# Editing a three-helix minibinder against a DUF721 domain, one part of the interface at a time

The target is a DUF721 domain-containing protein from Comamonadaceae, and the binder is a 70-residue minibinder. Both the poses and the binding calls here come out of structure prediction; nobody has measured anything.

Target: MTRRQPSVTLLQASQNNVSLAKLMALNRASKARLDAIFPLIPDMLRPNVIAGPLDDGVWCLLLSNTTTAAKLRQLVPAFEAHLRVKGLDVRSIRLKISGSSRPGR

Starting design: SLRERFRALRELFRRRPPRNPEEIRFRLDELEEAIDFFLTIKREIPPELRRRYERVIRNEFDELEREILQ

A model of the two together, with the target as the first chain:
Amino acid sequence: MTRRQPSVTLLQASQNNVSLAKLMALNRASKARLDAIFPLIPDMLRPNVIAGPLDDGVWCLLLSNTTTAAKLRQLVPAFEAHLRVKGLDVRSIRLKISGSSRPGR
Amino acid sequence: SLRERFRALRELFRRRPPRNPEEIRFRLDELEEAIDFFLTIKREIPPELRRRYERVIRNEFDELEREILQ
């Protein structure tokens, strides 16, 4: 065994993917997508929607309550199509309750 | 809290402007934006990733504080 640091490559890859610049790029990418679909969101629901993480093409929208999630779920295909037209493709959109959520809800 | 610590750091910058205040101001603005976004998403990312971003933010705090206090 000439290598004394198992998983060094994996550890280095994980650490290299985490930086302040990466966090800022993620923020910008997520907010750009929310800005793009904002006109498609009914006015009354807009305050309940926050841009969340974007990872490996899965874009998360953070929602205040389950009513908003139920209504937006019907619009997700339209969001995805609109993002594709704008060149802001996502593989999928996840809807997650955040503002009223407690751990284990 | 990260926000309270950030306010303290910005106050330190105001009281003791560094030689390169435009560069430091830009980095403070970036740090604030990063903190706000991290606090928004932290419950929705894996704990390991959350801890790594916390460390990245803390390291930037330490570096900016050192540059302001020079």

## How the starting design sits

Helices 2 and 3 of the binder do the work. On helix 2, Phe37 rests on the target's Leu23, Leu26 and Asn27, and Glu33 lies on Met24. Further along, Ile41 and Glu44 reach the target's strands around Pro53, Leu62 and Lys96. On helix 3, Arg52, Tyr53, Val56 and Glu60 line up along the target's Val18 to Leu23.

Each mutant below is made from the best design so far, which I'll call the parent. A mutant replaces the parent only if it is predicted to be better.

## Helix 3 along the target's Val18 and Leu23

The first mutant puts glutamate in place of Arg52, serine in place of Tyr53 and leucine in place of Phe61. In comparison to the parent, the binder carrying these edits shows roughly no change in predicted affinity for the target. Glu52 still lies on the target's Val18, but Ser53 loses Tyr53's hold on Val18 and Leu23. Phe61 had no steady contact to lose. Ile57 now rests on Leu23, which may offset the smaller side chain at 53. The parent stays.

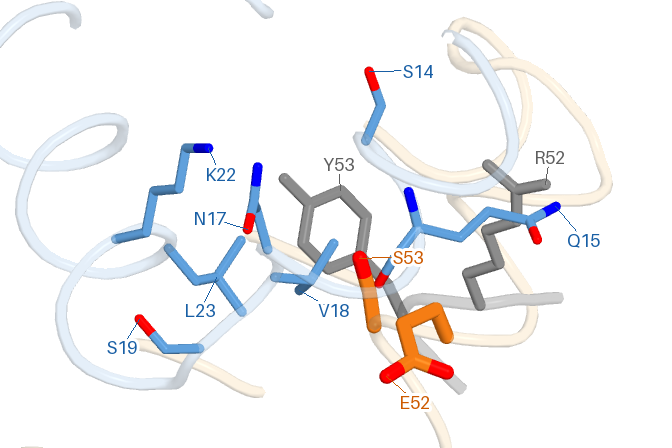
Glutamate in place of Arg52 and serine in place of Tyr53, near the target's Val18, Lys22 and Leu23, with the old side chains gray, the new ones orange and the target's residues blue. Each close-up shows one of several predicted models, with close polar atoms joined by dashes; the discussion ignores those that don't recur across predictions.

Next come isoleucine in place of Arg43 and alanine in place of Arg52. Together they render the binder far less potent, by prediction, at binding the target. Arg52 lay on the target's Val18, while Arg43 had no steady contact. The mutant's pose is too uncertain to read contacts from, so the cause stays open; both edits do remove a positive charge.

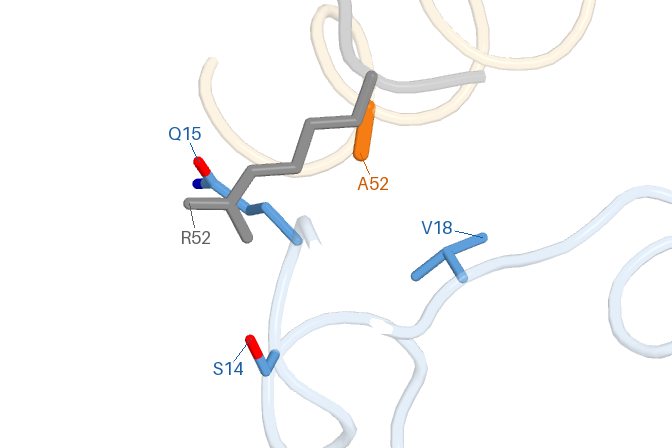
Alanine in place of Arg52, near the target's Ser14, Gln15 and Val18.

The third mutant has lysine in place of Leu49 and glutamate in place of Arg52, both on helix 3. Benchmarked against the parent, this variant ranks higher for predicted binding, and it becomes the new parent. Leu49 only grazed the target's Val18; Lys49 forms a salt bridge with Asp55, a natural match of opposite charges. Glu52 touches Val18 more lightly than Arg52 did, and Ile57 picks up Leu23. Lys49 is the likelier source of the gain, though the edits were not separated.

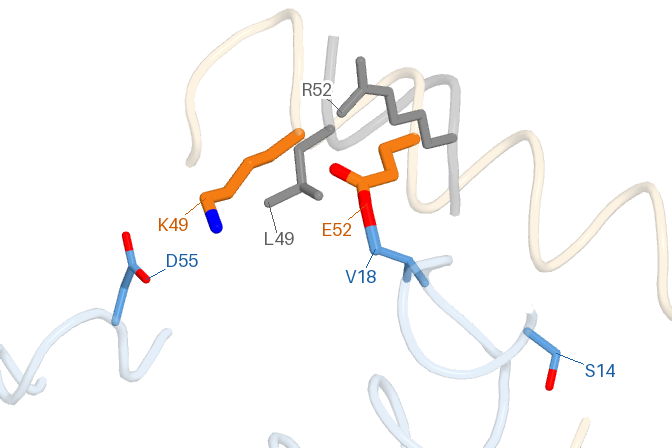
Lysine in place of Leu49 and glutamate in place of Arg52, near the target's Ser14, Val18 and Asp55.

From this parent, the next mutant carries lysine in place of Glu33, tryptophan in place of Tyr53 and threonine in place of Ile57. In comparison to the parent, it shows a large predicted loss of affinity for the target. Lys33 still lies on Met24, and Trp53 keeps Leu23 but gives up Val18. Thr57 leaves Leu23 and only brushes Leu20. Threonine is smaller and more polar than isoleucine, which may weaken this greasy patch, but any of the three could be responsible.

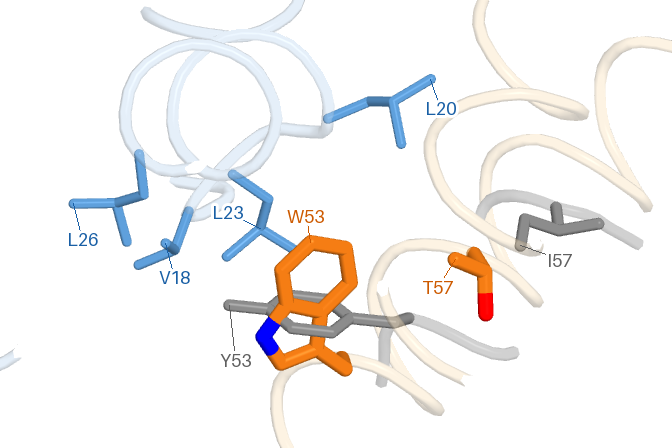
Tryptophan in place of Tyr53 and threonine in place of Ile57, near the target's Val18, Leu20, Leu23 and Leu26.

## Phe37 and its neighbors on helix 2

Leucine in place of Phe37, joined by asparagine in place of Glu52, renders the binder far less potent at binding the target, again as predicted. In the parent, Phe37 fills the space over the target's Leu23, Leu26 and Asn27, while Glu52 barely meets Val18. No trustworthy pose emerges for the mutant. Leucine lacks the aromatic ring, a plausible part of the loss, but Asn52 came along too.

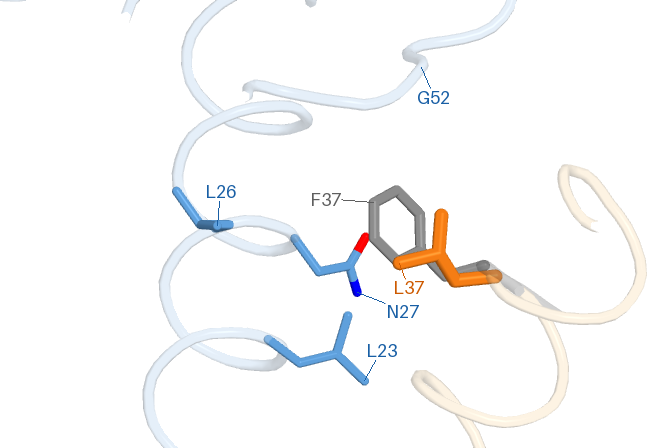
Leucine in place of Phe37, near the target's Leu23, Leu26, Asn27 and Gly52.

Tyrosine in place of Phe37 is then tried with glutamine in place of Leu31. Benchmarked against the parent, the variant ranks lower for predicted binding. Yet Tyr37 keeps all of Phe37's contacts, Gln31 grazes Leu20, and Glu33 gains a salt bridge with the target's Arg28. The contacts don't account for the drop.

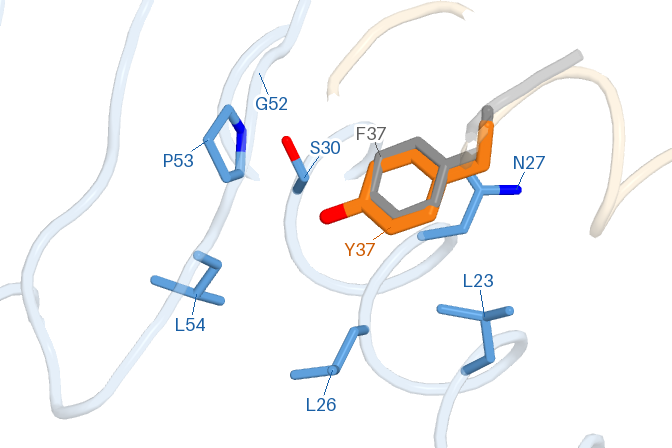
Tyrosine in place of Phe37, near the target's Leu23, Leu26, Asn27, Ser30 and Pro53.

The next edits sit away from the interface: tyrosine in place of Phe6, arginine in place of Glu22 and arginine in place of Glu65. In comparison to the parent, the binder carrying them shows about the same predicted affinity for the target. None of the three positions has a steady target contact before or after, which fits the flat result.

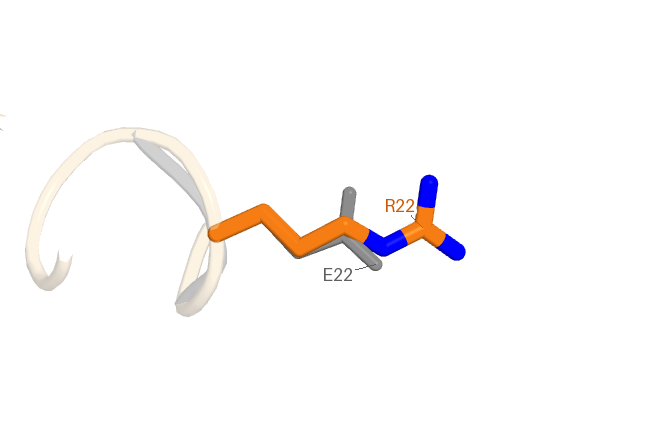
Arginine in place of Glu22, with the old binder laid onto the new pose and no target residue close enough to be drawn.

Tyrosine returns in place of Phe37, now with isoleucine in place of Glu44. These edits render the binder neither clearly more nor less potent, by prediction, at binding the target. Tyr37 again keeps its predecessor's contacts. Ile44 still lies on Pro53, Leu62 and Lys96, but being uncharged it cannot keep Glu44's salt bridge with Lys96. That packing may make up for the lost charge pair. The parent is unchanged.

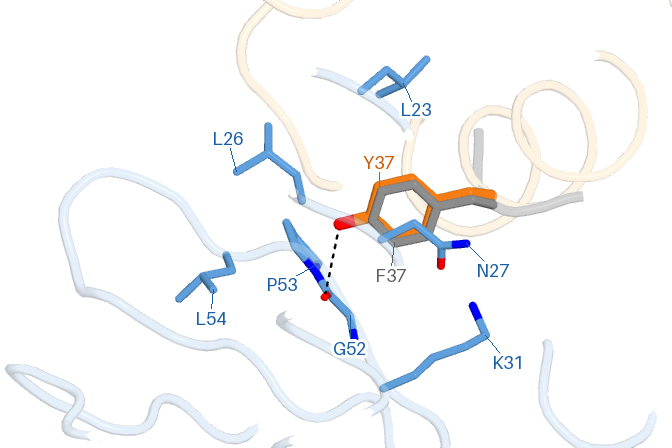
Tyrosine in place of Phe37, near the target's Leu23, Leu26, Asn27, Lys31 and Pro53.

## The strand side, and Ala34 on helix 2

Here serine replaces Thr40, histidine replaces Lys49 and aspartate replaces Glu60. Benchmarked against the parent, the variant ranks far lower for predicted binding. Ser40 keeps only a light touch on Leu62, where Thr40 also grazed Ile50 and Ala51. His49 loses the salt bridge with Asp55, and Asp60 still rests on Leu20. The missing charge pair is a reasonable suspect, though not an isolated one.

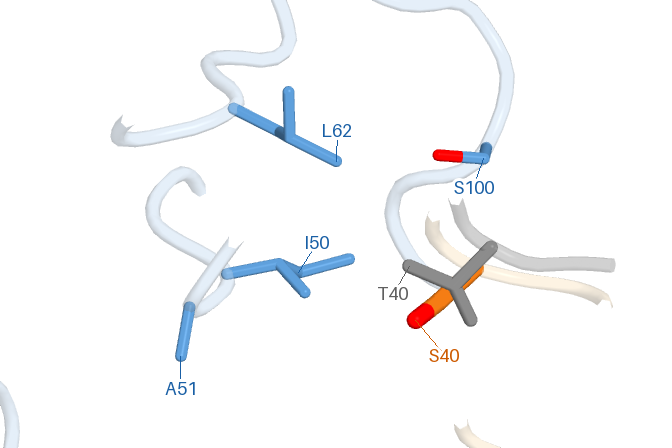
Serine in place of Thr40, near the target's Ile50, Ala51, Leu62 and Ser100.

Two helix 2 edits follow, glycine in place of Glu30 and valine in place of Ile41. In comparison to the parent, this binder shows little or no change in predicted affinity for the target. Val41 covers Gly52 and Pro53 just as Ile41 did, as a similar greasy side chain might. Glu30 only skimmed Met24, so Gly30 gives up little.

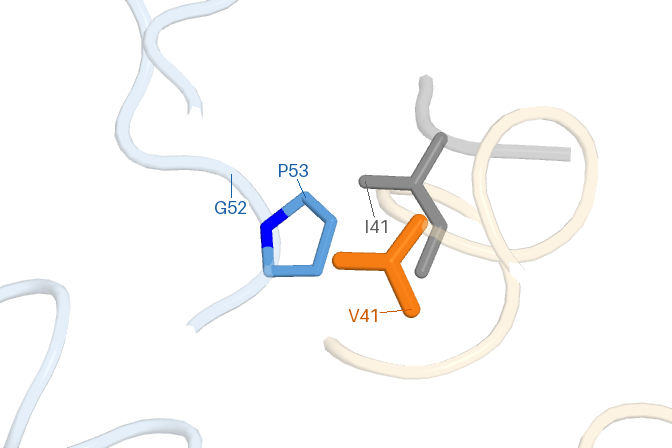
Valine in place of Ile41, near the target's Gly52 and Pro53.

Tryptophan in place of Ala34 and tyrosine in place of Ile45 render the binder far less potent at binding the target in the prediction. Ala34 sits lightly against Leu20, Leu23 and Met24, and Ile45 lies on Pro53. The new pose can't be relied on, so contacts give no answer. Tryptophan is much larger than alanine and may not fit so close to the target's helix.

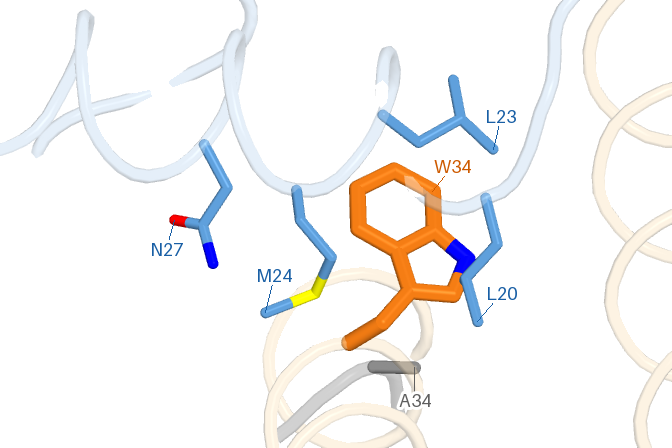
Tryptophan in place of Ala34, near the target's Leu20, Leu23, Met24 and Asn27.

## Both helices against the target's helix and strands

This mutant has isoleucine in place of Leu31, isoleucine in place of Thr40 and valine in place of Tyr53. Benchmarked against the parent, it ranks far lower for predicted binding. Ile31 has no steady contact, and Ile40 touches what Thr40 did. Val53 keeps Val18 but loses Leu23, perhaps because it is smaller and not aromatic. The binder also shifts, and Ile45 and Ile57 leave Pro53 and Leu23.

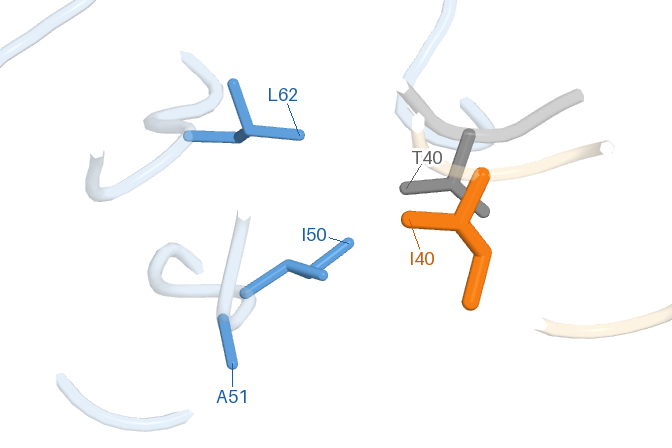
Isoleucine in place of Thr40, near the target's Ile50, Ala51 and Leu62.

With phenylalanine in place of Glu33 and isoleucine in place of Glu52, the binder shows a large predicted loss of affinity for the target in comparison to the parent. Both new side chains do find contacts, Phe33 on Met24 and Asn27, Ile52 on Val18. But the pose moves, and Phe37 loses Leu23 and Leu26. Local greasy contacts seem not to repay that loss.

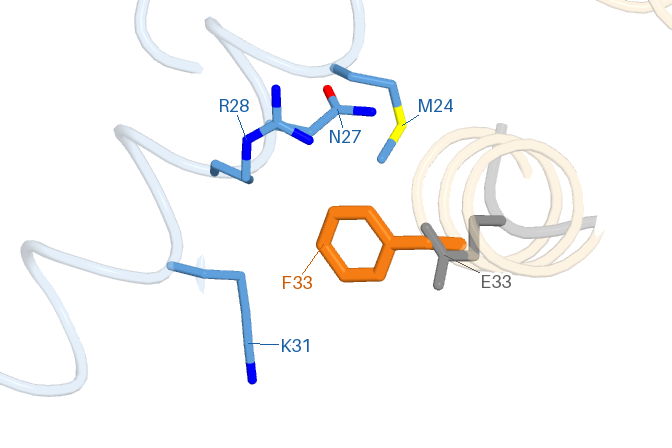
Phenylalanine in place of Glu33, near the target's Met24, Asn27, Arg28 and Lys31.

Glutamine in place of Glu33 and arginine in place of Glu44 render the binder less potent, by prediction, at binding the target. Gln33 stays on Met24. Arg44 keeps Pro53, Leu62 and Lys96 and adds a hydrogen bond to the backbone of Ile97, but it swaps a salt bridge with Lys96 for two like charges side by side, a likely cost.

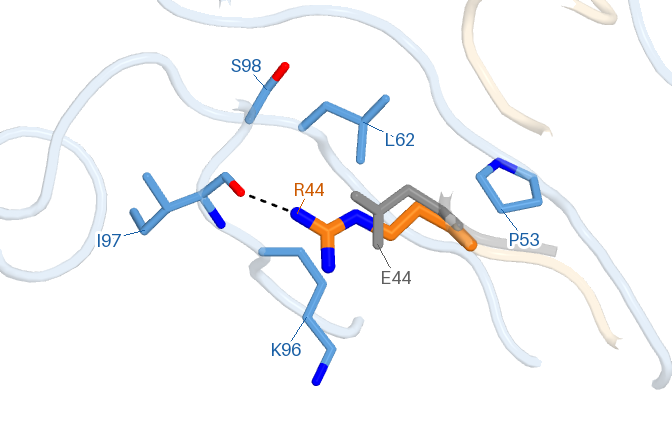
Arginine in place of Glu44, near the target's Pro53, Leu62, Lys96 and Ile97.

Now leucine replaces both Thr40 and Lys49, and arginine replaces Glu52. Benchmarked against the parent, the variant ranks far lower for predicted binding. Leu40 packs more firmly on Ile50 and Leu62, but Leu49 cannot pair with Asp55, Arg52 finds no steady contact, and Ile57 leaves Leu23. Losing the charge pair at 49 may outweigh the added packing. The parent still stands.

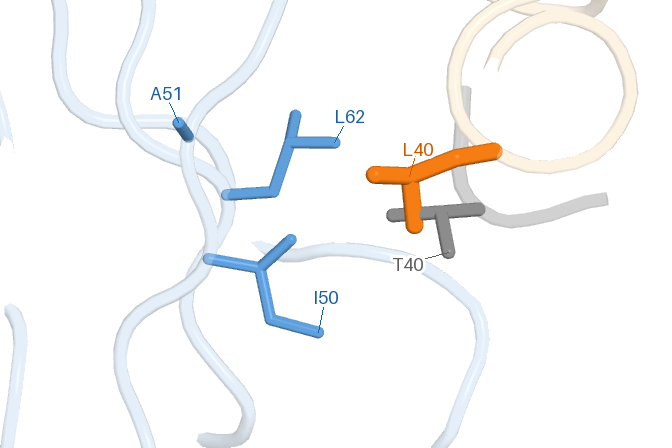
Leucine in place of Thr40, near the target's Ile50, Ala51 and Leu62.

## Helix 3 near the target's Asn17

The next mutant combines glycine in place of the binder's Asn20, phenylalanine in place of Tyr53 and glycine in place of Val56. In comparison to the parent, it shows a gain in predicted affinity for the target, and it takes over as the parent. Phe53 now covers Lys22, Leu23 and Leu26. Gly56 gives up Val56's packing on Val18, Ser19 and Leu20, but its backbone hydrogen-bonds to Asn17. Gly20, in a loop, has no steady contact. With its side chain gone, position 56 may let the helix settle closer; the pose does shift, and Phe37 reaches Ser30. No single edit can claim the gain.

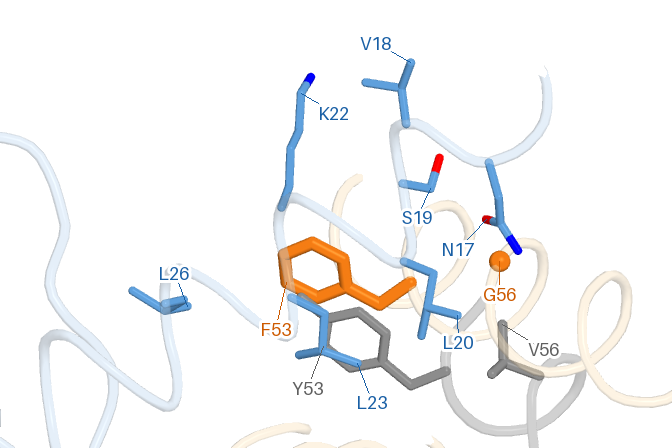
Phenylalanine in place of Tyr53 and glycine in place of Val56, near the target's Asn17, Val18, Lys22, Leu23 and Leu26.

On that parent, glycine in place of Glu23 and glutamine in place of Glu60 render the binder about as potent as before, by prediction, at binding the target. Position 23 has no steady contact either way. Gln60 rests on Leu20 as Glu60 did, so the charge there seems to matter little. Phe53 does lose Leu26, without a clear penalty.

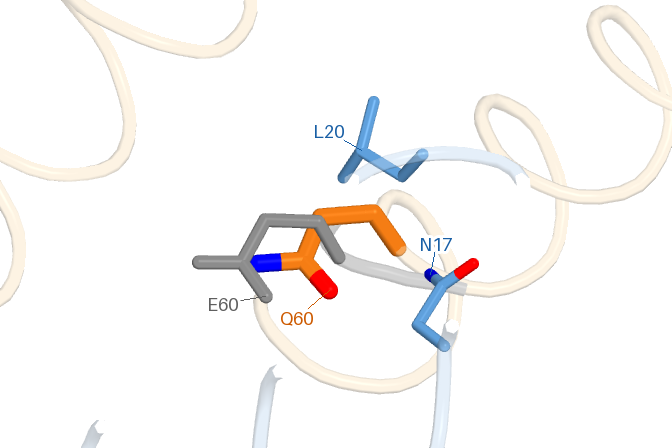
Glutamine in place of Glu60, near the target's Asn17 and Leu20.

The best design is therefore the parent with Gly20, Lys49, Glu52, Phe53 and Gly56, predicted to bind far better than the starting design.

Final design: SLRERFRALRELFRRRPPRGPEEIRFRLDELEEAIDFFLTIKREIPPEKRREFERGIRNEFDELEREILQ

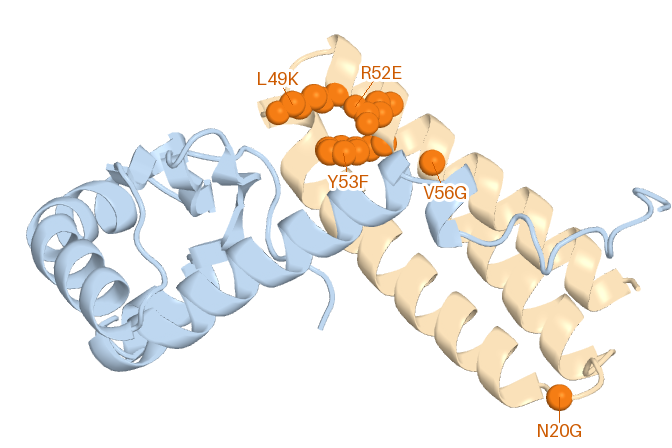
The whole final complex, with the target pale blue, the binder pale orange and the side chains that differ from the start shown as orange spheres.

## What this target wants from a binder

The predictions favor a greasy core facing the target's Leu23 and Leu26. Phe37 anchors it; tyrosine held even in one combination and fell behind in another, and leucine came with a large loss. Phe53 belongs to the best design, yet serine there once cost nothing overall, so an aromatic ring helps at most conditionally. Ile57 is worth keeping on Leu23, and isoleucine or valine at 41 suits Gly52 and Pro53.

Around that core, charge should complement the target. Lysine at 49 faces Asp55, and both mutants that lost this pairing fell far behind, though never through that edit alone. Glutamate at 44 suits Lys96 and Arg94; isoleucine was tolerated, while arginine appeared in a weaker binder. Glutamate at 52 pairs with Lys22 in the final pose, and every replacement tried there came with a large loss, always in company.

Keep position 34 small and leave Thr40 and Glu33 alone, since every mutant changing them was predicted to be worse, again never in isolation. Glycine at 56 goes with a backbone hydrogen bond to Asn17. Above all, be wary of adding bulk or grease for its own sake: here, new contacts often arrived alongside weaker predicted binding.